Interviewer: What surface does this minibinder cover on FlgN, a flagellar protein from Geobacteraceae?

The target is: METKLLEETLVQQLQLFEELHALLEQETDELARMNLDAMEDVNRQKKDLAERVEAHNGSLRRMIAMIASEQGLASGVTLGSIAAAMGHKGDLVRLRHKLTVAAQRVQDTAAVNSTISERFARTASMTLGHLSRQINRSSVYGASGGYQQRSSVAVMINREA

The starting binder is: MDSFAIRFELYLEEMVLKFIDAYPPPDDPDGDPDDRREAFEVLEEEYDKFLSKFEEQDENDYFIFKLVRKLFEDDDDDDEADDDFSGA

In silico complex, binder last:
Amino acid sequence: METKLLEETLVQQLQLFEELHALLEQETDELARMNLDAMEDVNRQKKDLAERVEAHNGSLRRMIAMIASEQGLASGVTLGSIAAAMGHKGDLVRLRHKLTVAAQRVQDTAAVNSTISERFARTASMTLGHLSRQINRSSVYGASGGYQQRSSVAVMINREA
Amino acid sequence: MDSFAIRFELYLEEMVLKFIDAYPPPDDPDGDPDDRREAFEVLEEEYDKFLSKFEEQDENDYFIFKLVRKLFEDDDDDDEADDDFSGA
């Protein structure tokens, strides 16, 4: 059984995962710098690249299904099952391992970035909520009778430090 | 991870300080309450745009997280099915 086309397709998949990982690492850096314009650009590039990965996943699945049929295997078999059925020939074992590692790196970095973004969103919502309540309270007093409170933003900033 | 949280808190403090510096406190007898309210609405708008970018980013990162394992985990079982390390 000829493995060359499958191996070439796996190399392409690996390159896509490595590109995804590089974008996610750039995202981490831009989050640390709070560079919102760069973050938006990275996010756009991630979306485009993810669409390419999704399309390539489909092509690879079709190739795996075709090989499984030729080997008399059930539909839906994994890449590991195909590699075993082909006698672990060529670079299939090495490429499968590299793909697993690359996928893991992508997942780990995406999870870190997602955790950072969730913490930022939560903190930001709490801060704005506190500020909004303080501003609304000051507005009510100003409208109702000449008592004006110091800016609630200054109070929040001037907490003990 | 915690260093990112600290940097973000400093960023928010800086944004708030810029708001204070740009708009006098409400007890300023020369201050216009409508100016302060309008400034807060501008800050809220910028903040909503800021939050929207994080939400979009998080959604895309979650999609990517799921996407890269699809080839290795597509057995139609729930995501909890153990893969066969037992071939070891």

Designer: Its two helices lie along a largely helical face, covering a greasy patch around the target's Met34 and Phe120 and polar ground around Lys46 and Gln107. All structures and outcomes here are computed, not measured, so real binding may differ.

Interviewer: What happens with p.Glu13Val/p.Arg36Gln/p.Tyr47Phe?

Designer: Binder Glu13 has no steady contact, Arg36 grazes target Ile135, and Tyr47 rests on target Ala124 and Leu128. The prediction is level. Val13 and Gln36 make no lasting contact, while Phe47 keeps both partners and adds target Thr127, suggesting the hydroxyl is dispensable.

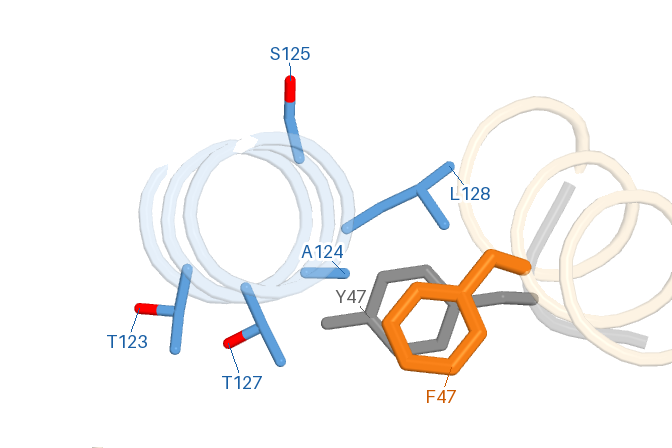
The p.Tyr47Phe site near target Ala124, Thr127 and Leu128, with the old side chain gray, the new orange and target residues blue. Dashes in these pictures mark polar contacts in a single prediction; the text follows the consensus of the predictions, so the two can differ.

Interviewer: And p.Asp2Glu/p.Pro25Lys?

Designer: Binder Asp2 forms a salt bridge with target Arg119; Pro25 holds nothing. No change is predicted. Glu2 only brushes the arginine and Lys25 finds no partner, so that bridge probably matters little.

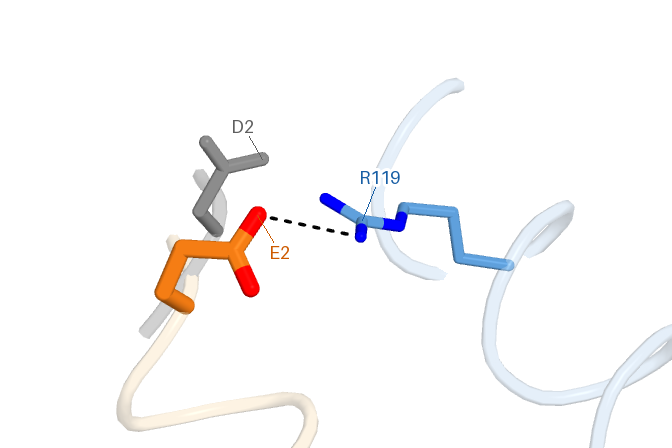
The p.Asp2Glu swap beside target Arg119.

Interviewer: What about p.Phe19Ala/p.Lys53Ile?

Designer: Binder Phe19 is off the interface, and Lys53 pairs with target Glu40. It is a predicted tie. Ile53 packs against target Leu36, Met39 and Glu40, while binder Lys49 takes over the salt bridge, perhaps compensating.

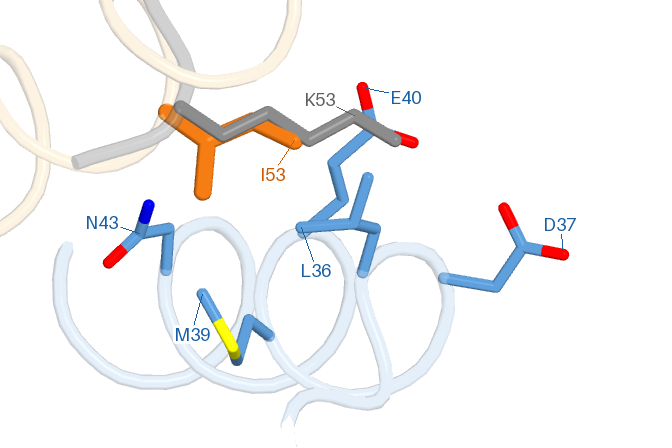
The p.Lys53Ile swap with target Leu36, Met39 and Glu40.

Interviewer: How does p.Arg36Glu/p.Arg69Gln fare?

Designer: Binder Arg36 skims target Ile135, and Arg69 lies against target Gln107. The result is a predicted loss. The pose shifts, and both replacements touch only lightly. Reduced packing or the more negative charge could be responsible.

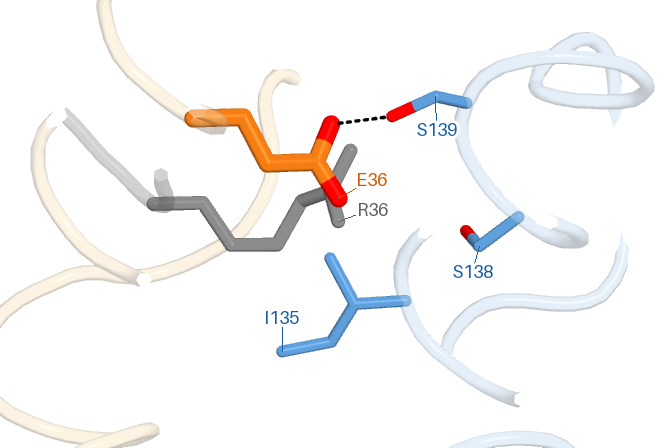
The p.Arg36Glu swap near target Ile135, Ser138 and Ser139.

Interviewer: Next, p.Ile20Phe/p.Asp58Arg?

Designer: Binder Ile20 has no stable partner; Asp58 hydrogen-bonds to target Ser114 but sits near the like-charged Glu118. This round brings a predicted gain, and both swaps enter the current lead. Arg58 keeps the hydrogen bond without the repulsion, a plausible cause. Phe20 has no steady contact here, though neither swap is isolated.

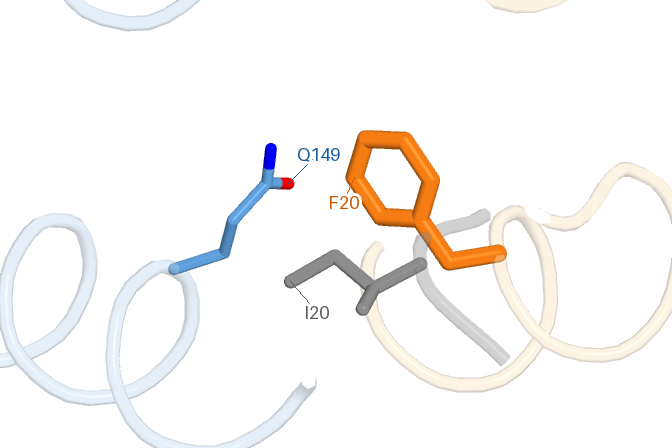
The p.Ile20Phe swap near target Gln149, with the old binder laid onto the new pose.

Interviewer: Then p.Glu56Ser/p.Ala88Gln?

Designer: Binder Glu56 and Ala88 just brush target Asn43 and Thr115, respectively. The prediction holds steady. Ser56 hydrogen-bonds to that asparagine and Gln88 loses touch, apparently minor adjustments.

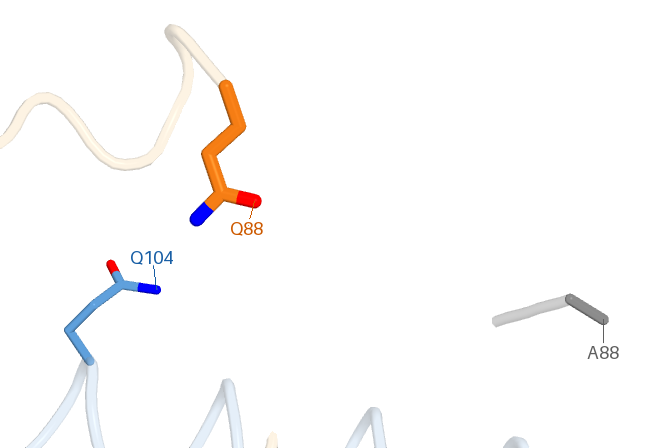
The p.Ala88Gln swap near target Gln104, with the old binder overlaid on the new pose.

Interviewer: What does p.Arg36Tyr/p.Leu43Phe do?

Designer: Binder Arg36 hardly reaches target Ile135, and Leu43 hardly reaches target Leu131. A gain is predicted, so both swaps carry forward. Tyr36 and Phe43 now pack against those same residues. Broad rings probably cover this hydrophobic stretch better, though their separate shares are unknown.

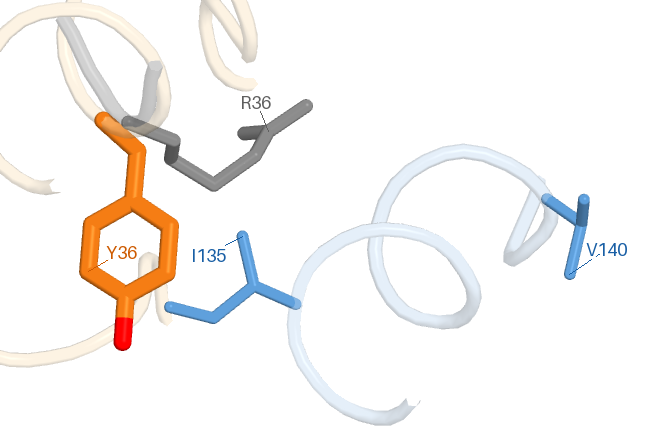
The p.Arg36Tyr swap beside target Ile135 and Val140.

Interviewer: And p.Phe4Lys/p.Leu71Ser?

Designer: Binder Phe4 nestles among target Leu31, Ala32, Ile116 and Phe120; Leu71 covers target Gln13 and Phe17. Together the swaps give a predicted loss. Lys4 retains only Ala32 and Ile116, and Ser71 scarcely meets Phe17. Polar groups may suit these greasy spots poorly.

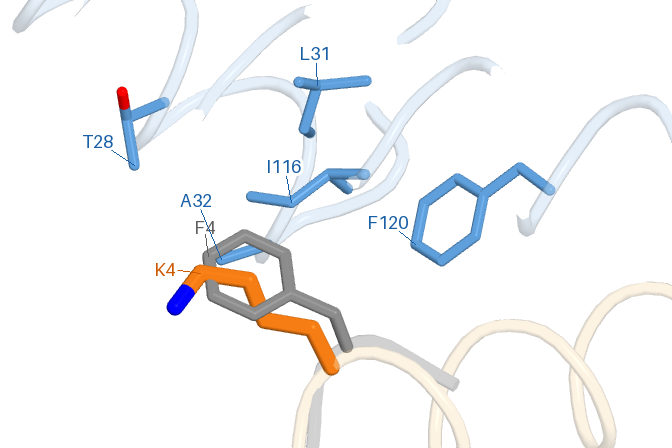
The p.Phe4Lys swap among target Leu31, Ala32, Ile116 and Phe120.

Interviewer: What of p.Leu10Phe/p.Phe54Tyr?

Designer: Binder Leu10 has no steady contact, while Phe54 sits on target Met39 and Phe120. Against the current lead, that is a predicted loss. Phe10 stays uninvolved, and Tyr54 actually touches more, including target Leu31 and Leu36. The contacts don't explain it, although burying a hydroxyl can be costly.

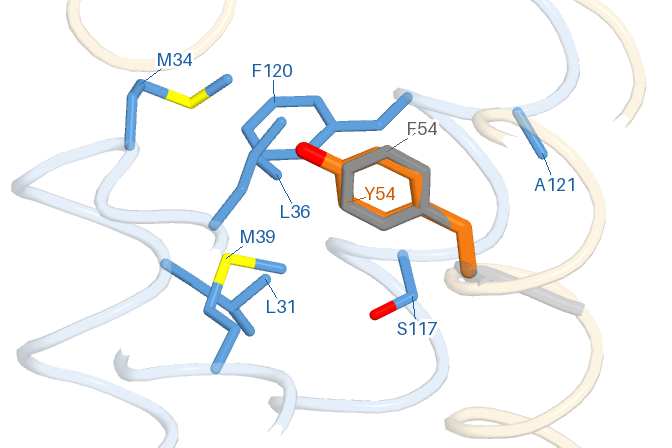
The p.Phe54Tyr swap with target Leu31, Leu36, Met39 and Phe120.

Interviewer: How about p.Phe4Ala/p.Glu13Gly/p.Asn60Gly?

Designer: Binder Phe4 fills its greasy patch, Glu13 now pairs with target Arg159, and Asn60 hydrogen-bonds to target Asn43. A predicted loss follows. Ala4 reaches only target Ala32, and both polar links vanish. The flexible glycines may also loosen both helices.

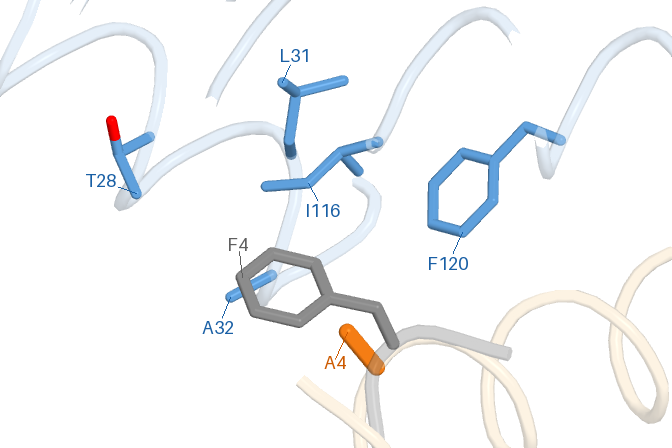
The p.Phe4Ala swap near target Leu31, Ala32 and Phe120.

Interviewer: And p.Leu12Pro/p.Glu13Leu?

Designer: Binder Leu12 lies on target Thr123 and Ala124, with Glu13 bridging to target Arg159. The predicted loss is large. The pose moves: Pro12 meets target Arg119, Phe120 and Thr123, Leu13 meets target Ile157, and binder Phe4 loses much of its packing. Proline, unable to donate a backbone hydrogen bond, likely distorts the first helix.

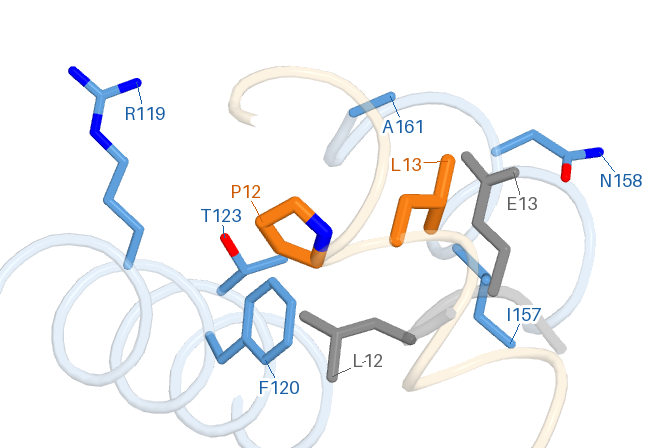
The p.Leu12Pro/p.Glu13Leu swaps near target Phe120, Thr123 and Ile157, with the old binder laid onto the new pose.

Interviewer: Now p.Phe4Ala/p.Phe54Pro/p.Phe72Gln?

Designer: Binder Phe4 and Phe54 both touch target Phe120, and Phe72 covers target Leu99, Thr100 and Ala103. This round shows a large predicted loss. The binder shifts, Ala4 and Pro54 both leave Phe120, and Gln72 only skims target Gln104 and Gln107. A proline replacing a well-packed ring inside the second helix is the likeliest cause.

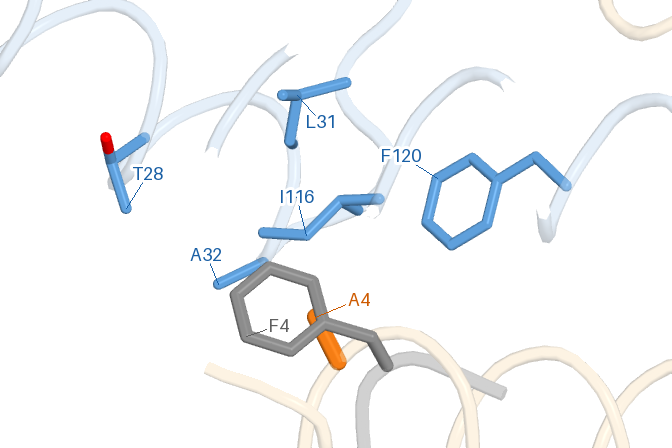
The p.Phe4Ala swap with target Ala32, Ile116 and Phe120.

Interviewer: What comes of p.Glu13Ser/p.Leu17Asn/p.Phe65Ala?

Designer: Binder Glu13 pairs with target Arg159, Leu17 has no partner, and Phe65 packs on target Gln107 with a backbone hydrogen bond. The predicted standing is unchanged. Ser13 and Asn17 hold nothing, while Ala65 still touches Gln107. Neither the salt bridge nor that ring seems essential.

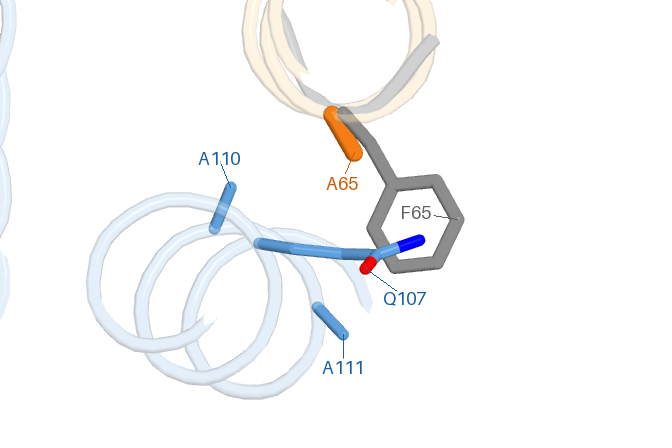
The p.Phe65Ala swap by target Gln107, Ala110 and Ala111.

Interviewer: And p.Glu9Leu/p.Leu71Ala/p.Phe72Gln?

Designer: Binder Glu9 grazes target Thr123, Leu71 covers target Gln13 and Phe17, and Phe72 spans target Leu99, Thr100 and Ala103. The trio yields a predicted gain and joins the current lead. Leu9 packs on target Ile157, Glu160 and Ala161, while Ala71 nearly lets go and Gln72 keeps only Ala103. The new packing plausibly outweighs those sacrifices. It also suggests that trimming positions 71 and 72 was not the main trouble earlier.

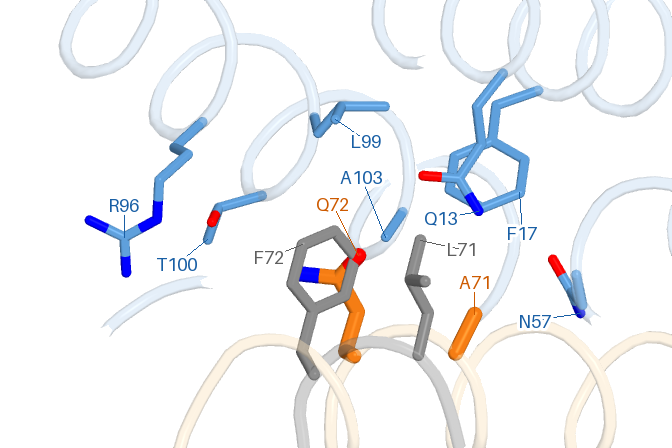
The p.Leu71Ala/p.Phe72Gln swaps near target Gln13, Phe17, Leu99 and Ala103.

Interviewer: How does p.Phe4Ala/p.Phe40Trp compare?

Designer: Binder Phe4 occupies its usual patch, and Phe40 lies on target Leu131, Ser132 and Ile135. They come out about even in the prediction. Ala4 keeps only target Ala32, while Trp40 adds target Leu128. Either the bigger ring compensates, or Phe4 matters less than its contacts imply.

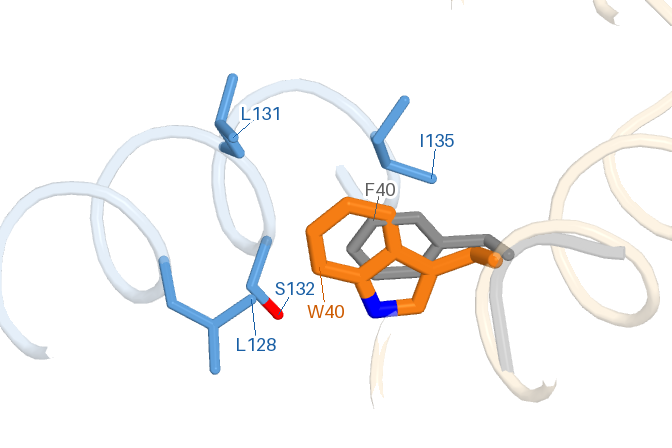
The p.Phe40Trp swap against target Leu128, Leu131, Ser132 and Ile135.

Interviewer: And p.Arg7Gln/p.Asp48Asn/p.Arg58Asp?

Designer: Binder Arg7 leans on target Met34, Asp48 brushes target Leu128, and Arg58 packs against target Ser114 and Glu118. Here a loss is predicted. Gln7 and Asn48 touch only faintly; Asp58 hydrogen-bonds to Ser114 but leaves Glu118. That fits a preference for arginine near the target's acid, though the other swaps may contribute.

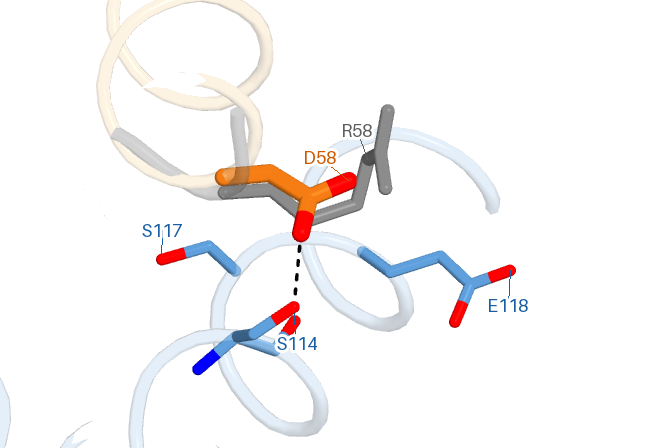
The p.Arg58Asp swap beside target Ser114, Ser117 and Glu118.

Interviewer: Which design comes out best overall?

Designer: The one carrying p.Glu9Leu/p.Ile20Phe/p.Arg36Tyr/p.Leu43Phe/p.Asp58Arg/p.Leu71Ala/p.Phe72Gln. It shows a large predicted gain over the start, with a confidently modelled interface.

Its sequence is: MDSFAIRFLLYLEEMVLKFFDAYPPPDDPDGDPDDYREAFEVFEEEYDKFLSKFEEQRENDYFIFKLVRKAQEDDDDDDEADDDFSGA

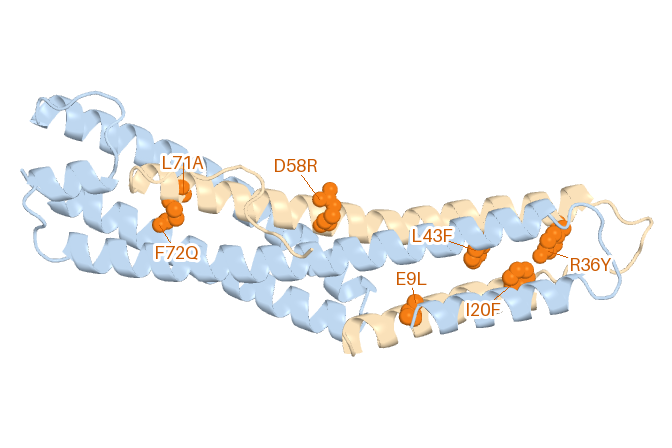
The final complex, with the target pale blue, the binder pale orange and side chains that differ from the start as orange spheres.

Interviewer: So what does this target want from a binder?

Designer: The predictions favor broad hydrophobic coverage from intact helices. Binder Phe4, Phe8, Leu12 and Phe54 cover the region around target Phe120 and Ala124. Rings at binder positions 20, 36 and 40 gather around target Ile135, and Leu9 reaches target Ile157. Binder Ile64, Leu67 and Val68 pack along the far end. Among polar contacts, the predictions favor arginine at binder position 58, near target Glu118, and the best design retains Asn60 against target Asn43.

Binder positions 13, 65, 71 and 72 look more forgiving. The predictions argue against helical prolines and, less firmly because swaps came together, against glycines at binder positions 13 and 60, lysine at 4, glutamate at 36, tyrosine at 54 and aspartate at 58.